User: The target is methylated-DNA--protein-cysteine methyltransferase from Sporosarcina.

Target sequence: MMIYWNSFDIEHGLVALAATEKGVCYIGLGEGSEERMKNWLSRQFGEAAVMQDADRLSDAAAEISKYLSGEIRQFVSPFDSIGTSFQLAVWEVLRDIPYGETAAYSDIAESIGRPAAVRAVASAIGKNPLLLIVPCHRVIGKNGSLSGYRDGLQWKERLLCLEKEFAGLC

Starting minibinder: HETPEEREDRRLAEHFLRASKKNLRRYRAAVAAGGSRGDRKAAAKHLRKHPNFLRISIMLRQMYEARRRARQ

The predicted pose of the binder on its target:
């Protein structure tokens, strides 16, 4: 199996991307994201062949740049969600949260039929490798607390503000 | 002779199938009742969730079947 990766220095900061032949499997944001991505790739794929390939990832990077500018609300880049069945179920429920809206951690636990498993749900949300495409930034505490974000709470704040600005509240 | 992991996959798939069917029933009930703007908003939510939960159920069922085949 071949894993492709590249880091892009776009207007909004550094974006670290990786893909399998099926599509994007990792998105990292901001400083330090390339190292975090490489550590995740090593844990996930072990000794698999890894190749830096900017051209293969350039369409996904452009799409992320458009999202961060507020030009698009949805991604069409192919992606490859890699995780346990529980993680995949949680992440797919997150993808149902509309742009500009939020949900509580307990709402996600209820959606998957495991209302007592809020800690396990929060752990799965925190391990989301596909930031933006799987919108874990849209999950917040019932009291409005942000709790955490894999690549830093400042990014979570920025993404929530971005989506609120461009959602056009009616 | 399911493994614990296979059982979890199956139980999750069954949950999402039930949730999908529940949303379809609620959509149909809301449409049959006709009504207010609030009723139409609730119906739109159920219409969105029905196919999304069905897709999740199918994904989990496929993982369950694939895991069992790999053990043969």
């Amino acid at each position: 199996m071949m894993i492709y990766w590249n880091s892009f220095d776009i207007e909004h900061g550094l974006v670290a991307l990786a893909a399998t032949e099926k599509g994007v499997c990792y998105i990292g944001l901001g400083e330090g994201s390339e190292e975090r991505m490489k550590n995740w790739l090593s844990r996930q794929f072990g000794e698999a062949a890894v190749m830096q390939d900017a051209d293969r990832l350039s369409d996904a990077a452009a799409e992320i740049s458009k999202y961060l500018s507020g030009e698009i609300r949805q991604f069409v880049s192919p992606f490859d969600s890699i995780g346990t069945s529980f993680q995949l179920a949680v992440w797919e429920v997150l993808r149902d949260i509309p742009y500009g809206e939020t949900a509580a951690y307990s709402d996600i636990a209820e959606s998957i039929g495991r209302p007592a498993a809020v800690r396990a749900v929060a752990s799965a949300i925190g391990k989301n490798p596909l930031l933006l495409i799987v919108p874990c930034h849209r999950v917040i505490g019932k009291n409005g607390s942000l709790s955490g974000y894999r690549d830093g709470l400042q990014w979570k704040e920025r993404l929530l503000c971005l989506e609120k600005e461009f959602a056009g509240l009616c | 002779h399911e493994t614990p992991e296979e059982r979890e996959d199956r139980r999750l798939a069954e949950h999402f199938l039930r949730a999908s069917k529940k949303n379809l029933r609620r959509y149909r009930a809301a449409v049959a009742a006709g009504g207010s703007r609030g009723d139409r908003k609730a119906a739109a939510k159920h219409l969105r969730k029905h196919p999304n939960f069905l897709r999740i159920s199918i994904m989990l069922r496929q993982m369950y079947e694939a895991r069992r085949r790999a053990r043969q």

All structures and binding effects here are computed, not measured, and may be mistaken.

How does L12→Y + Q62→N in the binder look for binding?

Reply: Poor; predicted binding deteriorates sharply. L12, in the binder's first helix, grazes target S85, F86, I112 and R114, while Q62, in its second helix, has no lasting contact. The mutant cannot be placed reliably on the target, and this pair alone cannot show which replacement is responsible.

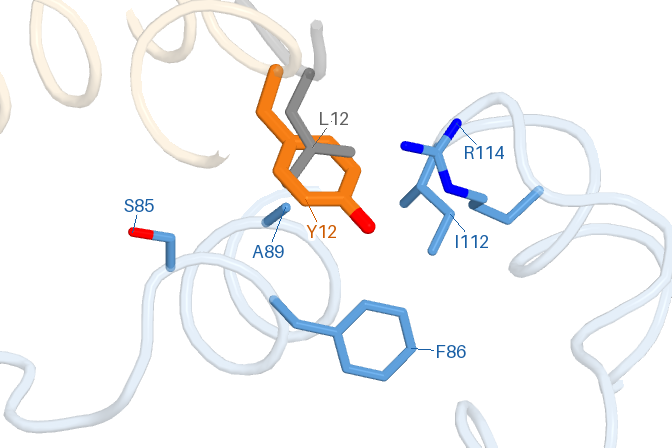
Binder L12→Y, with the old side chain gray, the new one orange, and target S85, F86, A89, I112 and R114 blue. Throughout, dashed lines are the polar contacts of just the one model drawn; the text goes by what most predictions agree on, which may be fewer bonds.

User: In your opinion, does L12→Y alone push affinity up or down?

Reply: Far down, in the prediction. Leucine's light contacts give way to an uncertain binding arrangement, so tyrosine is enough to do the damage. Its larger ring may not fit the interface as it stands.

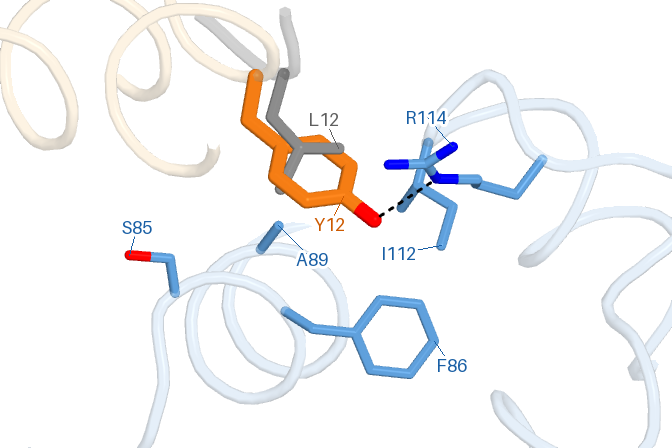
Binder L12→Y beside target S85, F86, A89, I112 and R114.

User: Claim: the R11→E mutant binds better than the working design. Agree or disagree?

Reply: Disagree; it is predicted to be about equal. Binder R11, in the first helix, has no steady partner, and glutamate only brushes target R114. The opposite charges probably meet too loosely to matter, and the starting sequence remains the working design.

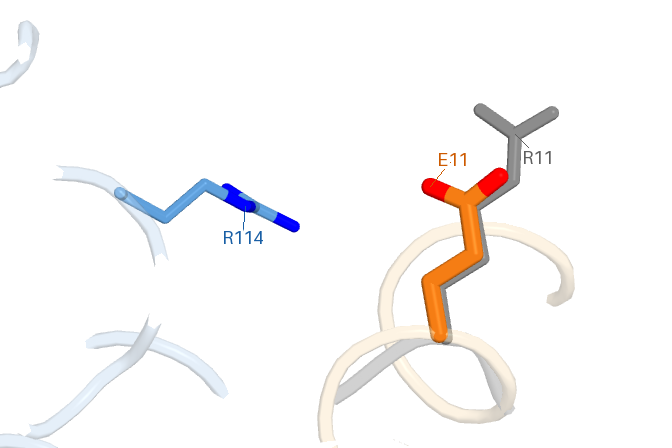
Binder R11→E near target R114.

User: In the computational model, does H1→S + L12→Y tighten or loosen the complex?

Reply: It loosens it greatly. Binder H1 sits in a loop at the chain's tip with no regular target contact, L12 touches only lightly, and the mutant has no dependable placement. Tyrosine is the likely cause, since it has this effect alone.

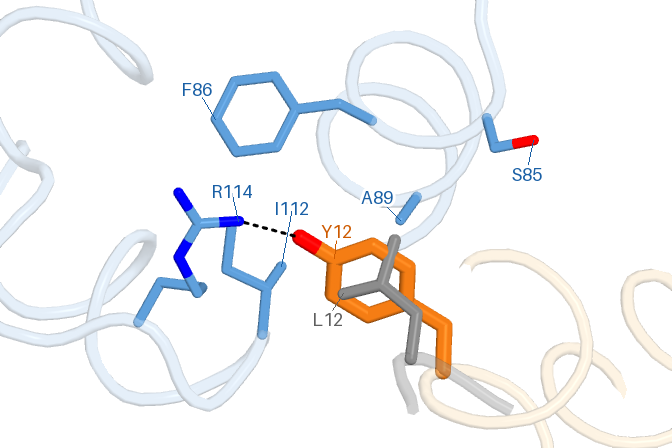
Binder L12→Y with target S85, F86, A89, I112 and R114.

User: Pick the word for binding with L12→Q + M63→I: stronger or weaker?

Reply: Much weaker, as modelled. Binder Q12 makes firmer contacts than leucine, resting on target S85 and hydrogen-bonding to R114. But where second-helix M63 lies against target S85 and L88, isoleucine only skims L88.

The binder also shifts. Its H15, F53 and R55 gain packing on target R114, I112 and E92, respectively. Meanwhile its E8 loses a salt bridge to target R114, and its H15 loses hold of target I112 and the S111 backbone. The losses seem to outweigh the gains, though neither replacement can be singled out.

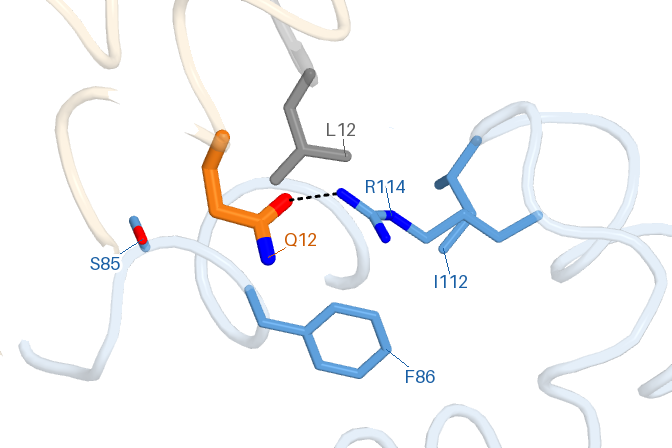
Binder L12→Q beside target S85, F86, I112 and R114.

User: Is E8→F + R48→I an upgrade over the working design?

Reply: No, it's a large predicted downgrade. In the binder's first helix, E8 forms a salt bridge with target R114; in its second, R48 just reaches target D96 and P98. The mutant yields no trustworthy complex. Removing charges that complement the target is a plausible cause, but the two effects cannot be separated.

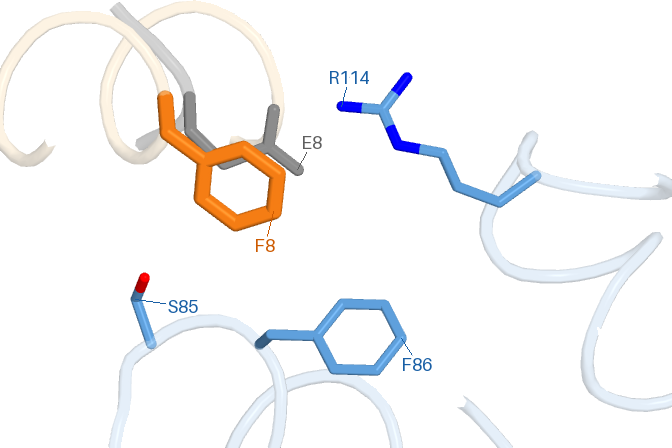
Binder E8→F near target S85, F86 and R114.

User: How does D9→Q look for binding?

Reply: Poor; computed binding falls steeply. Binder D9, in the first helix, hydrogen-bonds to target S85, and with glutamine the binder's position becomes uncertain. Glutamine can form hydrogen bonds too, but it is longer and neutral, so this serine may favor aspartate's short reach or its charge.

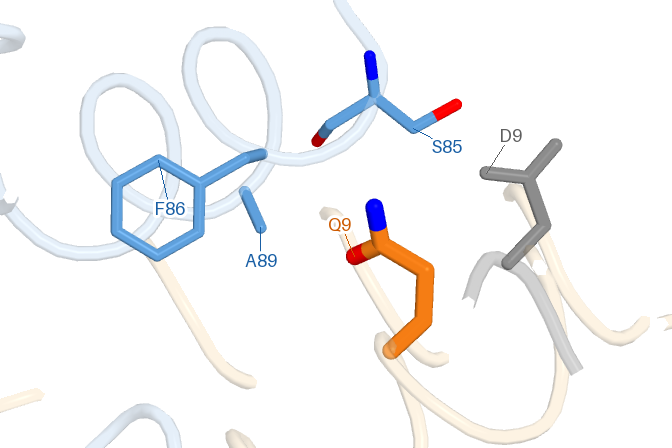
Binder D9→Q, overlaid on the working design's pose, with target S85, F86 and A89.

User: What's your view: does R55→V move affinity up or down?

Reply: Down, by a wide predicted margin. Binder R55, in the second helix, makes a salt bridge with target E92, although it also lies near the positive target R95. Valine cannot pair with a charge, and no reliable arrangement emerges. The bridge appears important in this version of the binder.

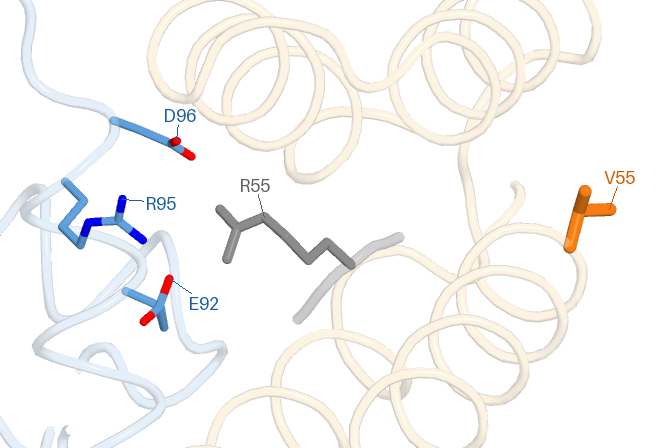
Binder R55→V, overlaid on the working design's pose, with target E92, R95 and D96.

User: Claim: I56→H makes a better binder than the working design. Agree or disagree?

Reply: Disagree; it is expected to bind worse. Binder I56, in the second helix, leans on target E92. Histidine keeps that contact and adds a hydrogen bond to target D96, while binder L12 gains packing on target A89 and binder R67 bonds to target S85.

However, binder R55 leaves target E92 and R95, binder M59 leaves target L88, and binder R11 approaches the like-charged target R114. The new hydrogen bonds apparently do not repay the lost salt bridge and packing.

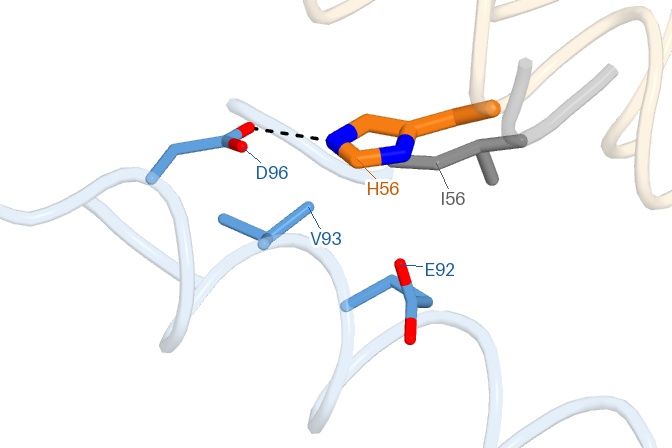
Binder I56→H beside target E92, V93 and D96.

User: Does E8→I + L60→Y tighten or loosen the modelled complex?

Reply: It loosens it severely. Isoleucine cannot keep binder E8's salt bridge to target R114, and tyrosine puts a hydroxyl-bearing ring where second-helix L60 meets target S85. The mutant's contacts are too uncertain to read, so either replacement could be responsible.

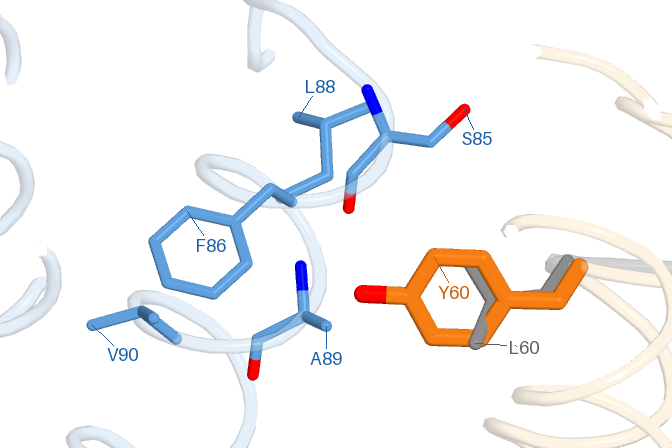
Binder L60→Y, overlaid on the working design's pose, with target S85, F86, L88, A89 and V90.

User: Which word fits binding with L60→F: stronger or weaker?

Reply: Much stronger, by prediction. Binder L60 rests only on target S85, whereas phenylalanine also covers L88 and A89. A broad nonpolar ring seems well suited to this largely hydrophobic stretch of target helix.

Binder L12 also settles against target S85 and A89. There are apparent costs: binder M59 and M63 let go of target L88 and S85, respectively, and binder R11 nears target R114. This mutant becomes the working design.

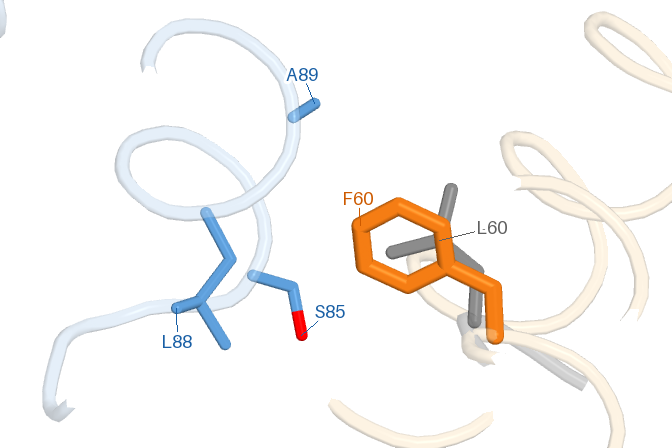
Binder L60→F beside target S85, L88 and A89.

User: Is S57→A an upgrade on that?

Reply: No, it's predicted to be a sideways move. Neither serine nor alanine at this position in the binder's second helix engages the target consistently, so S57 stays.

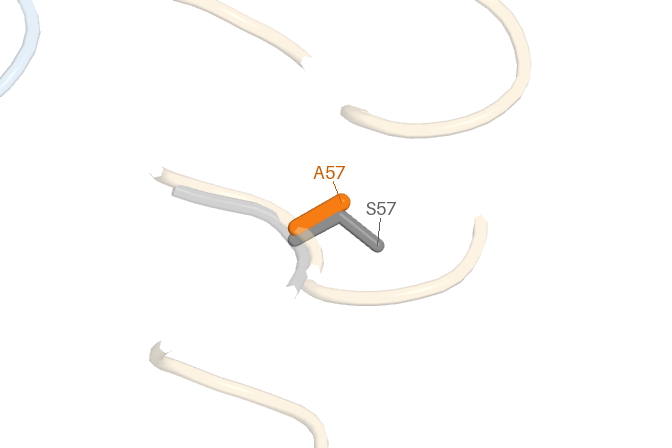
Binder S57→A, with no target residue close enough to draw.

User: How does L12→Y + P51→R look for binding?

Reply: Promising: predicted binding improves. Binder Y12 keeps leucine's packing on target S85 and A89, extends it to F86 and hydrogen-bonds to R114. Binder E8 gains contact with target S85, and binder R11 no longer sits close to target R114. Position 51, in the binder's second helix, has no steady target contact as proline or arginine.

Tyrosine is harmful in the starting design, so context matters. Binder F60 may seat the helices in a way that accommodates it, or removing proline may steady the second helix. Neither replacement earns the credit alone, and both join F60 in the working design.

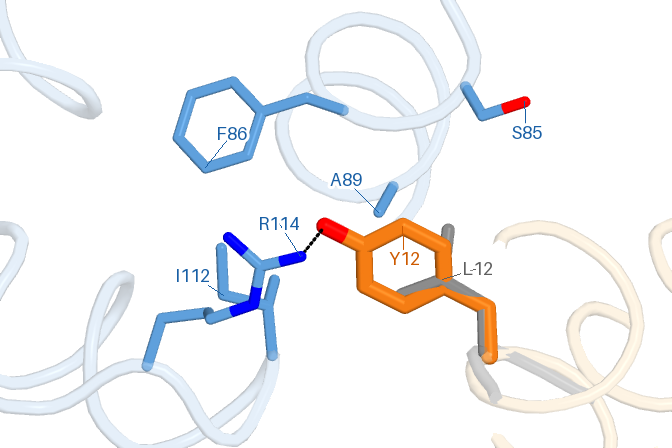
Binder L12→Y among target S85, F86, A89, I112 and R114.

User: Would you say Y12→F + R55→V pushes affinity up or down?

Reply: Neither direction, it seems from the model. Binder F12 retains the ring contacts with target S85, F86 and A89, and lies against R114 instead of hydrogen-bonding to it. Binder V55 gives up the bridge to target E92 but also escapes target R95. Elsewhere, binder R48 loses its bond to the backbone of target D96, binder N52 its packing on that residue, and binder I56 its contact with target V93.

Since R55→V alone badly hurts the starting design, this interface may depend less on the bridge, or the replacements may offset each other. Neither is kept.

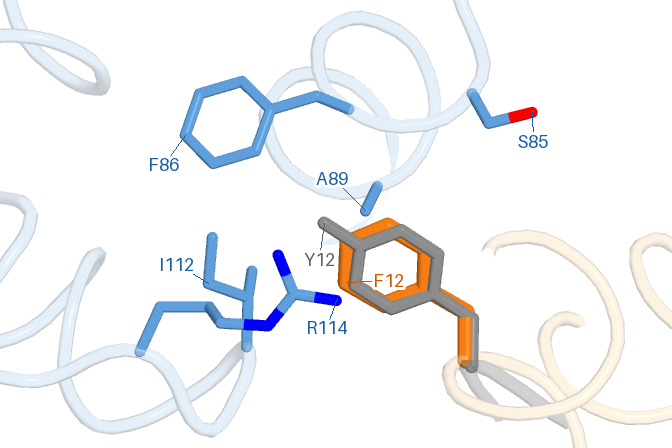
Binder Y12→F beside target S85, F86, A89, I112 and R114.

User: Claim: H50→F + F53→N binds better than the working design. Agree or disagree?

Reply: Disagree; computed binding is about equal. Both positions are in the binder's second helix. Residue 50 has no stable target partner in either form, and N53 loses only phenylalanine's faint contact with target V93 and S111. Little seems to be at stake, and the working design stands.

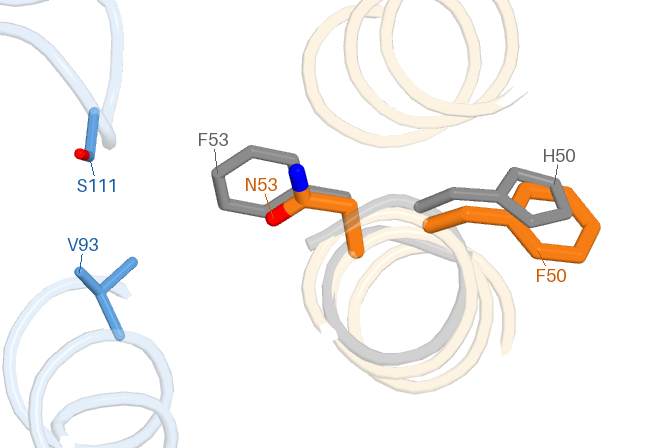
Binder F53→N + H50→F with target V93 and S111.

User: In the model, does K49→I tighten or loosen the complex?

Reply: Neither; modelled binding is essentially unchanged. Binder K49, in the second helix, forms a salt bridge with target D96, while isoleucine makes no lasting contact. Binder R48 also pairs with that aspartate, which may make the lysine dispensable. The replacement is not carried forward.

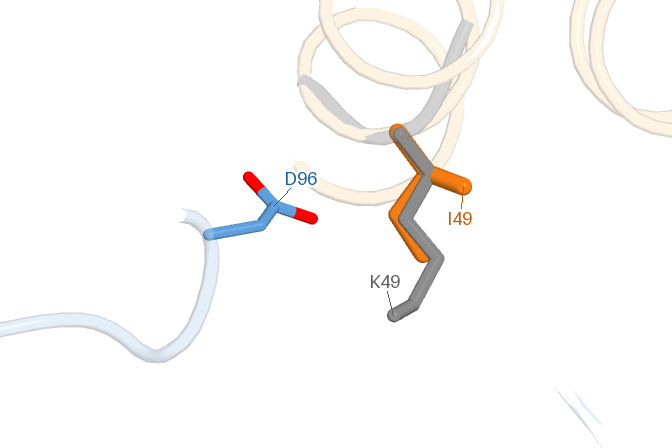
Binder K49→I near target D96.

User: Which design is best overall, and what does this target want?

Reply: The best carries L12→Y + P51→R + L60→F and is predicted to bind far better than the start, with a confidently modelled interface.

Final sequence: HETPEEREDRRYAEHFLRASKKNLRRYRAAVAAGGSRGDRKAAAKHLRKHRNFLRISIMFRQMYEARRRARQ

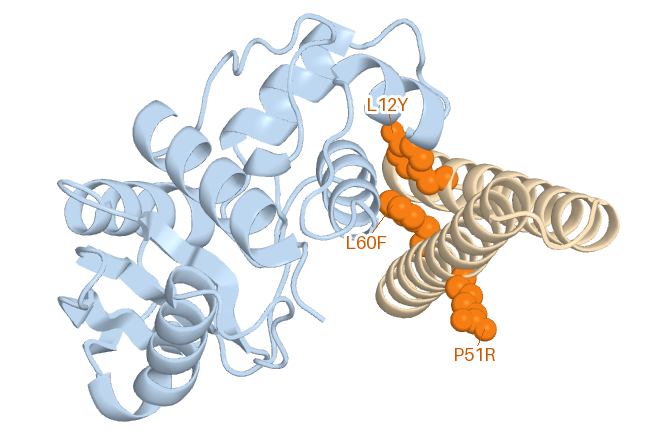
The whole final complex, with the target pale blue, the binder pale orange and the side chains that differ from the start as orange spheres.

The predictions favor aromatic packing on the target helix around S85, F86, L88 and A89. Phenylalanine at binder position 60 is the clearest gain. A ring at binder position 12 suits the design containing F60 and R51, but tyrosine there is strongly disfavored in the starting background.

Around that core, they favor keeping the short, acidic binder D9 against target S85, and isoleucine over histidine at binder position 56, beside target E92 and V93. Binder H15 holds the target backbone at S111 and G113, and binder F16 covers target A89, V93 and I112, though neither is varied. Positive binder residues R48 and R55 complement target D96 and E92, with R55 apparently mattering most in the starting design.

The predictions also discourage hydrophobic replacements at binder E8 and R48 and isoleucine at M63, although that evidence comes only from paired changes. They show little gain from the replacements tried at binder positions 11, 49, 50, 53 and 57, and they argue against adding a hydrogen bond at the expense of established packing and salt bridges.